The target is a DUF1311 domain-containing protein from Pseudomonas.

Target sequence: MMALSGFTNERIPIVYRKASLILCLSCLPFLSQAADYDIKKYCAKVSESVGGSAQIELGCRDLEADAKAEIPAKNASPKILKYCDQVAKSVGGSYQILGGCIDQELEAQAQLDK

Starting nanobody, numbered sequentially along its chain: QVQLVESGGGLVQAGGSLRLSCAASGFTSSNLIFAWYRQAPGKEREWVAAIYTSRGRTRYADSVKGRFTISRDNAKNTVYLQMNSLKPEDTAVYYCNVTEFLFSGTASEYWGQGTQVTVSA

In silico complex, binder last:
């Protein structure tokens, strides 16, 4: 009854409840802290590379949002995430680049494991 | 080498249907937006519809919404435009367009040569 013994009016319950909340808080923002890119800024830059097209900028933002939503399901290791975050930041921070880098690293790791 | 080849244009009576195809190859990225544009004589080219490689998201111009459907065969990198309830004002050269979002953080844009659609009254 290690974690639950903290619900008495003794000092233990408060510490366990705070520790549980701290564990939830430290898990909750992982994606936000690891990959918090400015989609609007990135896609404006991409649009400029083709002459400033609003359709391309809108499409870029949609692809960035979809890529961001897909990152957690890739289950990338912290090592892969750190490396690919550096790659994505080299172009101004992009979830498409982050996701593509993760996919390539996971495929390469799978081949190394054969 | 990127290549875009449109097909499926032709002459059709008002109220009829056509299906355009765009066979696309040679891309190095999987982050693509496929789009159809059209240009009537003496008019500026206008966007018609787009489909994204992510999740099959689609967008349509108001003038074609409910009549046109864009779809994609992921295995072939082929994009289709199903055009139903065609009107004379749909008469135009239809262009396939692809935007490739590159690993460098830039984009490249590619255009087909176009296919003529003519809708007679």
């Amino acid at each position: 009854m290690m974690a639950l013994s903290g619900f008495t009016n003794e000092r233990i319950p408060i510490v366990y409840r705070k520790a549980s909340l701290i564990l939830c808080l430290s898990c909750l923002p992982f994606l936000s802290q690891a990959a918090d890119y400015d989609i609007k800024k990135y896609c404006a830059k991409v649009s400029e590379s083709v002459g400033g097209s609003a359709q391309i900028e809108l499409g870029c933002r949609d692809l960035e949002a979809d890529a961001k939503a897909e990152i957690p399901a890739k289950n990338a290791s912290p090592k892969i995430l750190k490396y690919c975050d550096q790659v994505a930041k080299s172009v101004g921070g992009s979830y498409q680049i982050l996701g593509g880098c993760i996919d390539q690293e996971l495929e390469a790791q799978a081949q190394l494991d054969k | 080498q990127v290549q875009l080849v449109e097909s499926g244009g032709g002459l059709v009576q008002a109220g009829g249907s056509l299906r355009l195809s765009c066979a696309a190859s040679g891309f190095t990225s999987s982050n693509l937006i496929f789009a159809w544009y059209r240009q009537a004589p003496g008019k500026e080219r206008e966007w018609v519809a787009a489909i994204y490689t992510s999740r099959g998201r689609t967008r349509y111009a108001d003038s074609v919404k409910g009549r046109f459907t864009i779809s994609r065969d992921n295995a072939k990198n082929t994009v289709y435009l199903q055009m139903n309830s065609l009107k004379p004002e749909d008469t135009a050269v239809y262009y396939c367009n692809v935007t490739e979002f590159l690993f460098s953080g830039t984009a490249s844009e590619y255009w087909g040569q176009g296919t003529q659609v003519t809708v007679s009254a």

All structures and binding outcomes described here are computed predictions rather than measurements.

The first mutant carries Arg57Lys and Phe101Leu; relative to the starting nanobody, predicted binding deteriorates sharply. In the binder's CDR2 loop, Arg57 forms a salt bridge with target Asp66, while Phe101 in CDR3 rests against target Val46, Ile56, Cys60 and Leu63. A smaller leucine may cover this hydrophobic patch poorly, but the mutant cannot be placed reliably on the target. The starting sequence remains the working design.

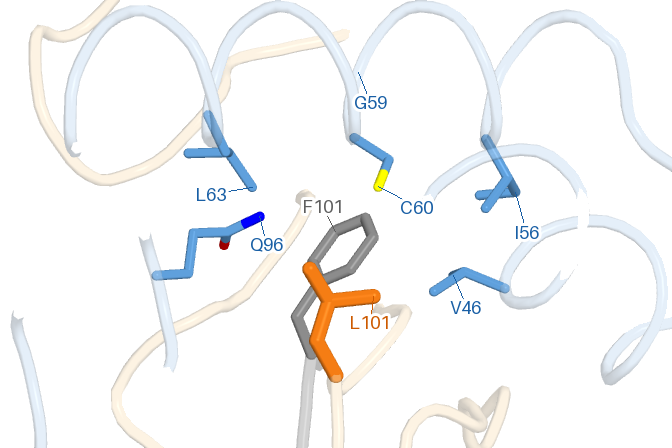
Phe101Leu beside target Val46, Ile56, Cys60 and Leu63, with the old side chain gray, the new one orange and target residues blue. These views use one predicted model apiece and draw its polar contacts as dashes; the text goes by what most predictions agree on, which may be fewer bonds.

After Leu102Ile and Thr106Ser, both in CDR3, predicted affinity is much lower. Leu102 originally grazes target Ile97, and Thr106 lies against target Ser49. The mutations merely shift a branch and remove a methyl group, and no dependable complex emerges to explain their cost.

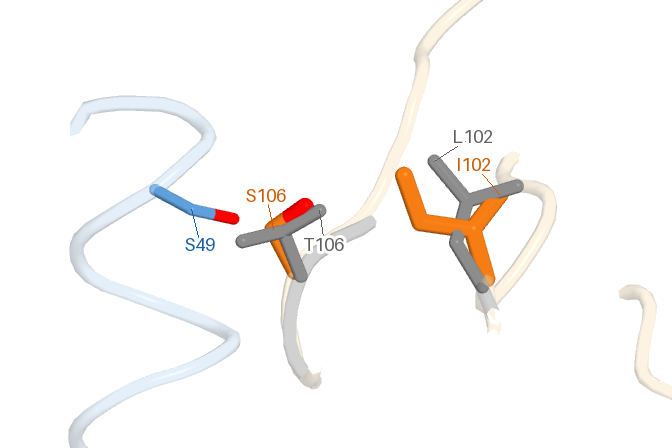
Leu102Ile and Thr106Ser, shown with target Ser49.

The sequence containing Gly105Met and Thr106Asn is predicted to bind far more loosely. Gly105 in CDR3 skims target Tyr42, Val46 and Val91. Methionine could crowd this spot or restrict the loop, although the mutant's placement is uncertain and asparagine may also contribute.

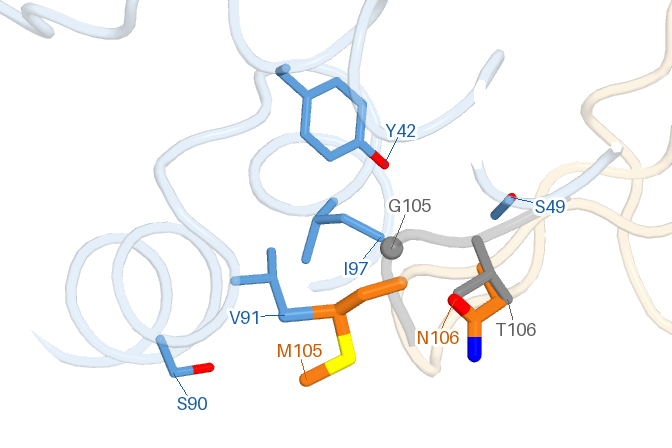
Gly105Met and Thr106Asn near target Tyr42, Ser49 and Val91.

For the Ile33Met and Arg55Met mutant, modelled binding resembles that of the working design. Position 33 in CDR1 shifts its contacts from target Gly59 and Leu63 to Ile56. In CDR2, Met55 touches target Asp66 and Glu70 but lacks arginine's salt bridge to the latter, and binder Ser54 loses its hydrogen bond to Asp66. New packing may offset these losses. Neither mutation is kept.

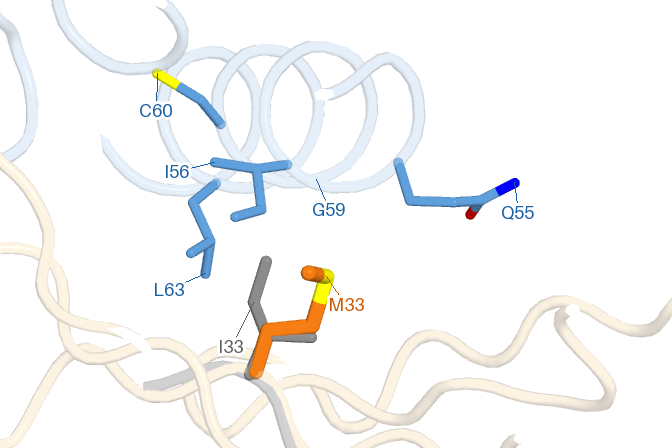
Ile33Met beside target Ile56, Gly59 and Leu63.

Once Leu32Tyr and Phe103Asp are in the sequence, predicted affinity is higher. Leu32 in CDR1 only brushes target Leu63, and tyrosine finds no lasting contact. In CDR3, Asp103 lies against target Ile97, as phenylalanine does. These contacts do not explain the gain. Both mutations enter the working design.

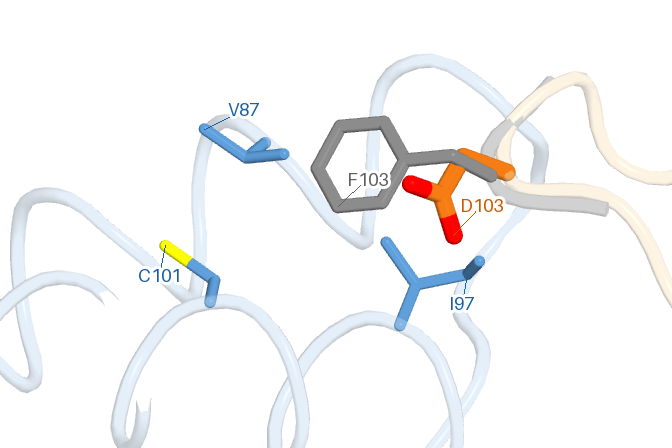
Phe103Asp near target Val87, Ile97 and Cys101.

The next mutant carries Ile33Leu and Tyr52Thr; relative to the working design, predicted binding improves greatly. Leu33 keeps contact with target Gly59 but releases Leu63. In CDR2, Thr52 retains Leu63 while giving up tyrosine's contacts with target Gly59 and Asp62, including a hydrogen bond. Meanwhile, framework Trp47 gains a hydrogen bond to target Gln55, and binder Ser54 loses its hold on target Asp66. A smaller residue at 52 may let the nanobody settle better against the helix, though neither mutation is tested alone. Both join the working design.

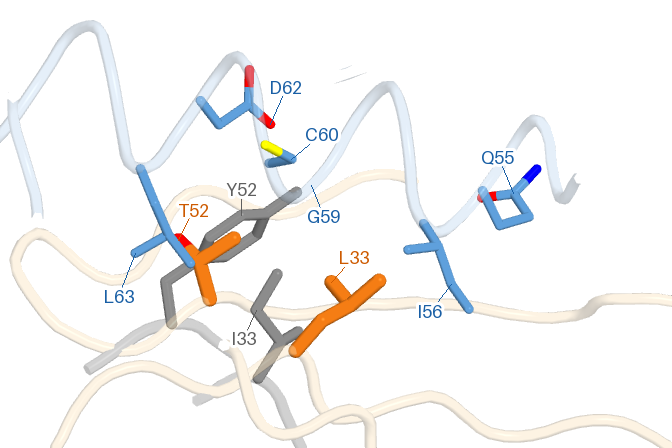
Ile33Leu and Tyr52Thr facing target Gly59, Asp62 and Leu63.

After Phe101Ile and Asp103Glu, computed affinity is much lower. Ile101 still reaches target Val46 and Cys60 but loses Ile56 and Leu63, suggesting that the broad aromatic ring is needed to span the patch. The binder's Trp47 hydrogen bond also disappears. Closer contact between Glu103 and target Ile97, with gains at binder Leu33 and Ser54, does not compensate.

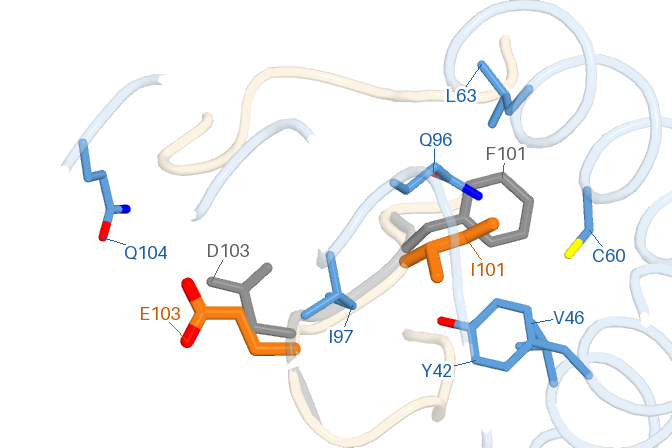
Phe101Ile and Asp103Glu among target Val46, Cys60, Leu63 and Ile97.

The sequence containing Arg59Trp and Thr99Ile is expected to bind far more loosely. Arg59 in CDR2 lies along target Leu58 and forms a salt bridge with Asp62; tryptophan touches that aspartate but cannot complement its charge. Position 99 in CDR3 meets target Ile56 either way. Lost charge pairing is a plausible cause, especially as the binder's Arg55 salt bridge also breaks, along with its Trp47 hydrogen bond.

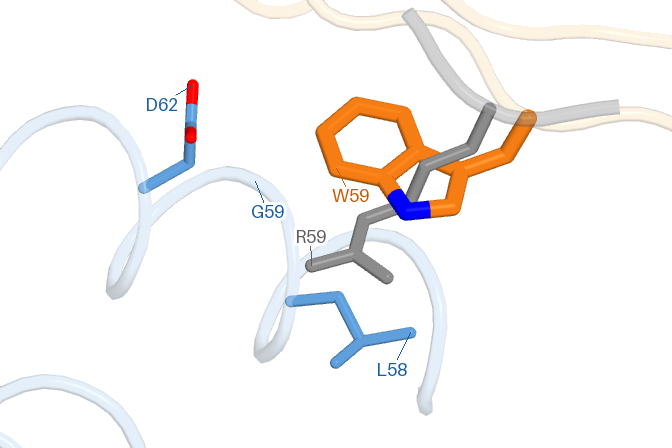
Arg59Trp beside target Leu58, Gly59 and Asp62.

For the Thr52Tyr and Glu109Trp mutant, predicted binding trails far behind that of the working design. Thr52 contacts target Leu63, and Glu109 in CDR3 just reaches target Ile56. Both replacements add bulk, and no reliable binding arrangement results. Since the starting nanobody accommodates Tyr52, tyrosine alone may not account for this.

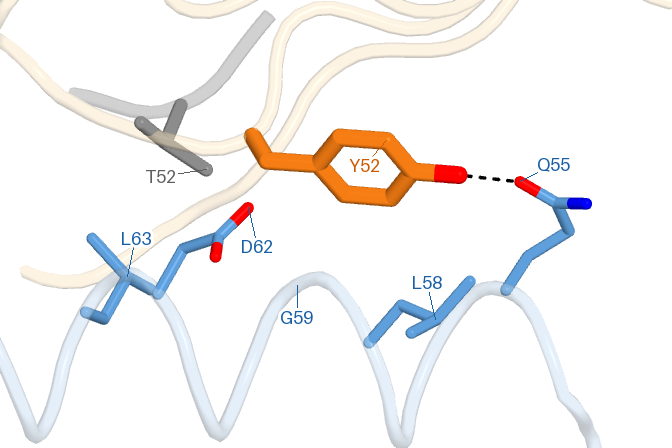
Thr52Tyr near target Gly59, Asp62 and Leu63.

Once Arg55Ser and Thr99Val are in the sequence, modelled affinity is lower. Ser55 hydrogen-bonds to target Asp66 but forfeits the salt bridge with Glu70, while Val99 preserves contact with target Ile56. The missing positive charge may be responsible, together with loss of the binder's Trp47 hydrogen bond.

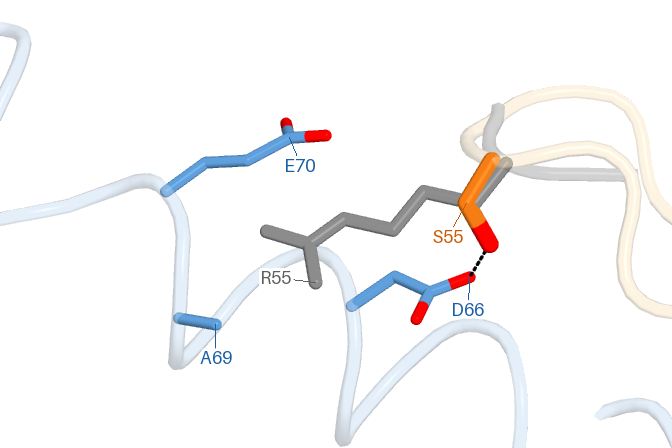
Arg55Ser beside target Asp66, Ala69 and Glu70.

Another mutant carries Arg55Glu and Thr106Asn; relative to the working design, predicted binding deteriorates. Asn106 maintains contact with target Ser49. Glu55 makes a backbone hydrogen bond to target Asp66 but brings a negative charge close to Glu70, probably turning attraction into repulsion.

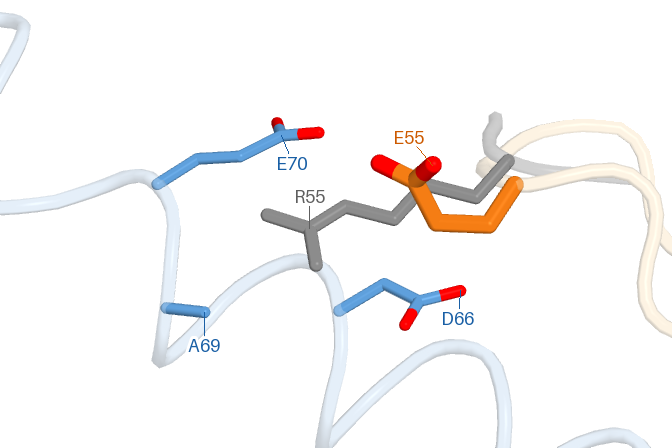
Arg55Glu facing target Asp66 and Glu70.

After Leu33Ile and Arg55Ser, expected affinity is lower. Ile33 regains target Leu63, but the binder's Trp47 hydrogen bond is lost. Ser55 again trades the salt bridge to target Glu70 for a hydrogen bond to Asp66. The recurring decline suggests that serine is a poor substitute here, although it never appears alone.

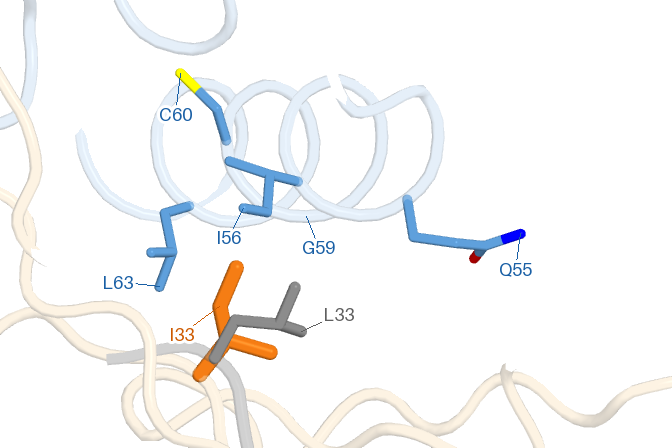
Leu33Ile near target Gln55, Gly59 and Leu63.

The sequence containing Ser54Arg and Gly105Ile is predicted to bind more loosely. Both original residues touch the target only lightly. Arg54 in CDR2 now lies against target Leu63, Asp66 and Ala67, taking over the Glu70 salt bridge from binder Arg55. Ile105 meets target Tyr42, Lys45 and Val91, and the backbone of binder Ser104 hydrogen-bonds to Tyr42. The added contacts leave the decline unexplained; loop strain is one possibility.

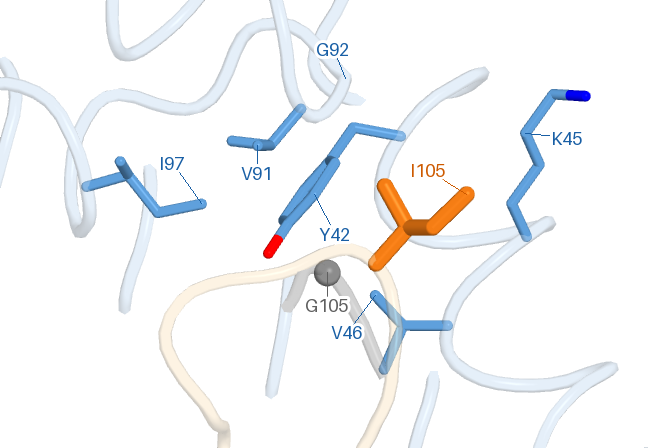
Gly105Ile beside target Tyr42, Lys45 and Val91.

For the Arg59Lys and Gly105Trp mutant, computed binding falls far short of the working design's. Lysine keeps the charge facing target Asp62 but lacks arginine's forked hydrogen-bonding group, while tryptophan puts a large ring system where there is no side chain to begin with. Without a trustworthy complex, either remains a possible cause.

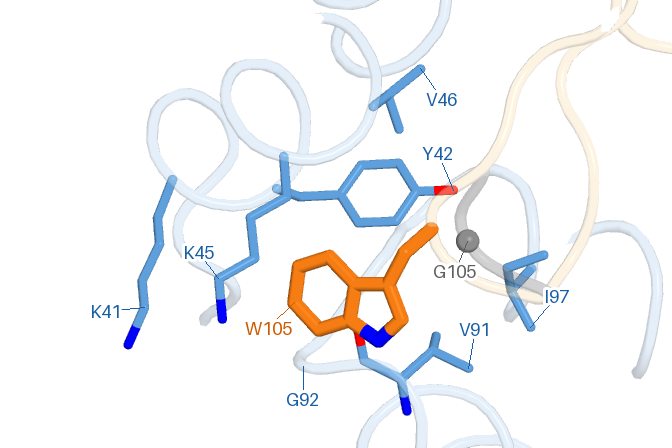
Gly105Trp among target Tyr42, Lys45, Val46 and Val91.

Once Thr53Val and Gly105Lys are in the sequence, predicted affinity is much lower. Thr53 in CDR2 brushes target Leu63, whereas valine makes no persistent contact. Lys105 reaches target Tyr42, Lys45 and Val91. Its charge may sit poorly there, but the declines with uncharged replacements suggest that glycine's small size or backbone freedom matters.

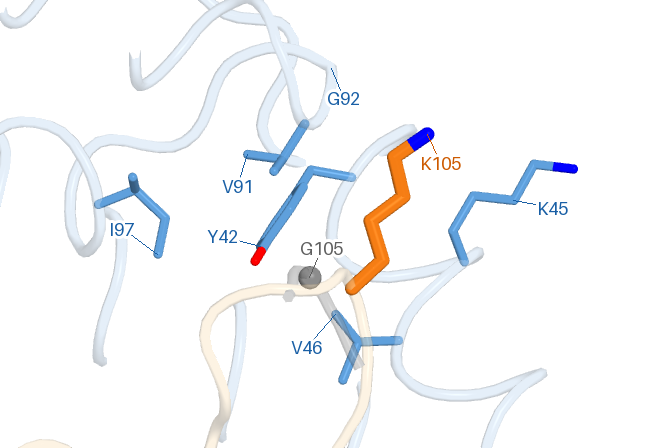
Gly105Lys near target Tyr42, Lys45 and Val91.

A further mutant carries Leu33Lys and Thr53Arg; relative to the working design, modelled binding deteriorates sharply. Lys33 stays against target Gly59 and hydrogen-bonds to the backbone of Gln55, while Arg53 finds no stable partner. Binder Thr52 and Ser54 gain hydrogen bonds to target Asp66, but the binder loses its Trp47 hydrogen bond, Arg55 salt bridge and Thr106 packing. A charge at the closely packed position 33 may shift the whole interface.

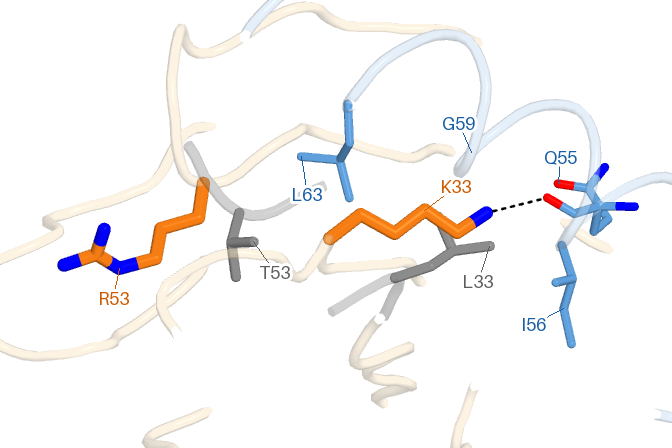
Leu33Lys and Thr53Arg with target Gln55, Gly59 and Leu63.

After Tyr32Asn and Arg57Lys, predicted affinity is about the same. Position 32 remains at the fringe of target Leu63. Lys57 still touches target Asp62 but lacks arginine's salt bridges to Asp62 and Asp66, which therefore seem dispensable. This points to Phe101Leu as the likelier problem in the first mutant, although the backgrounds differ. The working design is unchanged.

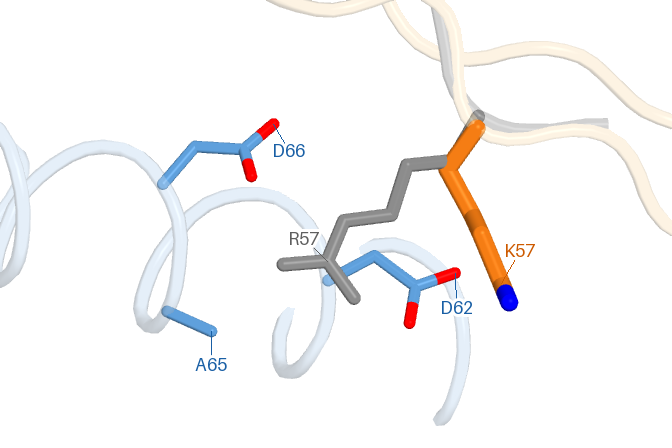
Arg57Lys beside target Asp62, Ala65 and Asp66.

The sequence containing Arg59Tyr and Asp103Gly is expected to bind far more loosely. Tyrosine cannot reproduce the salt bridge to target Asp62, and glycine may loosen CDR3 where Asp103 skims target Val91 and Ile97. Both explanations are tentative because the mutant has no well-defined position on the target.

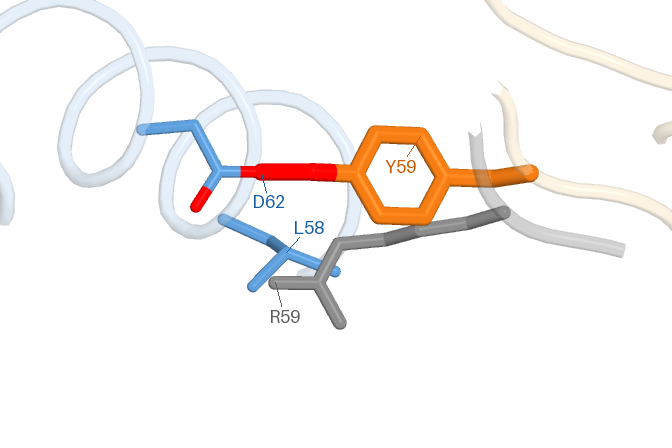
Arg59Tyr facing target Leu58 and Asp62.

For the Ser104Leu and Ala107Ser mutant, predicted binding trails far behind that of the working design. Both positions lie in CDR3. Leu104, like serine, scarcely reaches target Val91. Ser107 keeps alanine's backbone hydrogen bond to target Ser49 and adds bonds to Ser49 and the Val46 backbone, but binder Trp47 loses its bond to target Gln55. The new bonds may not repay the cost of burying a hydroxyl group, though the contacts hardly explain so large a decline.

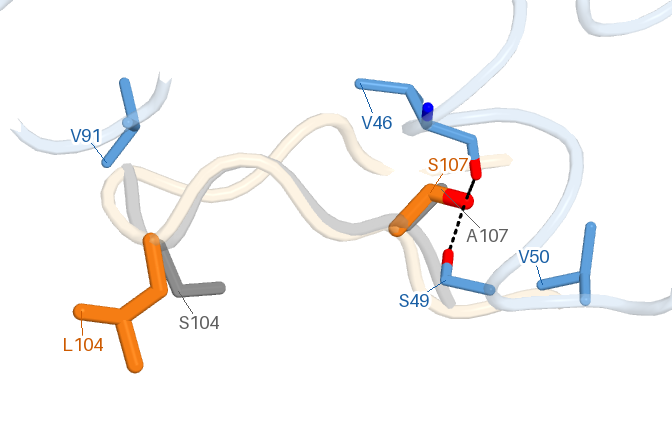
Ser104Leu and Ala107Ser near target Val46, Ser49 and Val91.

The best design overall carries Leu32Tyr, Ile33Leu, Tyr52Thr and Phe103Asp. It has a confidently modelled interface and is predicted to bind far better than the starting nanobody.

Final sequence: QVQLVESGGGLVQAGGSLRLSCAASGFTSSNYLFAWYRQAPGKEREWVAAITTSRGRTRYADSVKGRFTISRDNAKNTVYLQMNSLKPEDTAVYYCNVTEFLDSGTASEYWGQGTQVTVSA

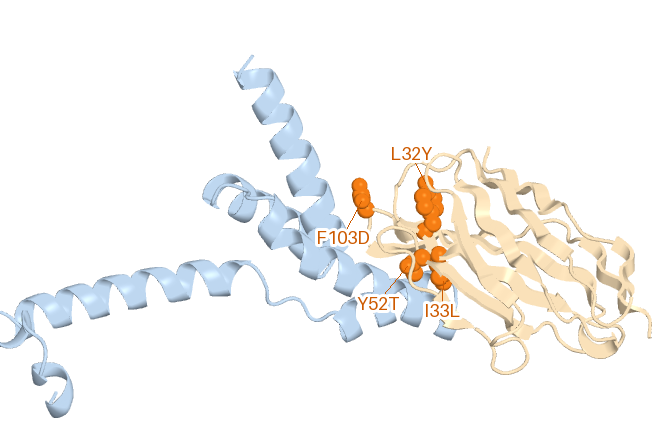
The final complex, with the target pale blue, the binder pale orange and the side chains that differ from the start shown as orange spheres.

The predictions favor a binder that covers this target's hydrophobic patch and complements the acidic helix face beside it. Aromatic Phe101 spans target Val46, Ile56, Cys60 and Leu63, and mutants with smaller aliphatic residues there fare much worse. Arginine is favored at binder position 59, opposite target Asp62. At 55, opposite target Glu70, arginine is preferred to serine or glutamate, although methionine's long side chain appears tolerated in the starting background. Position 57 seems to accept either arginine or lysine.

Against target Gly59 and Leu63, the favored pairing is nonpolar Leu33 with small Thr52, accompanied by a hydrogen bond from binder Trp47 to target Gln55. Tyr32 and Asp103 are favored together, for no evident structural reason. Binder Thr99 against target Ile56, Thr106 and Ala107 against target Ser49, and Asn31 against target Gln96 complete the interface.

The predictions discourage replacing the binder's Gly105 with a larger residue, placing lysine at 33, or setting a negative charge opposite target Glu70. Because every mutation arrives with a partner, these preferences remain inferences, and added contacts alone are no assurance of tighter predicted binding.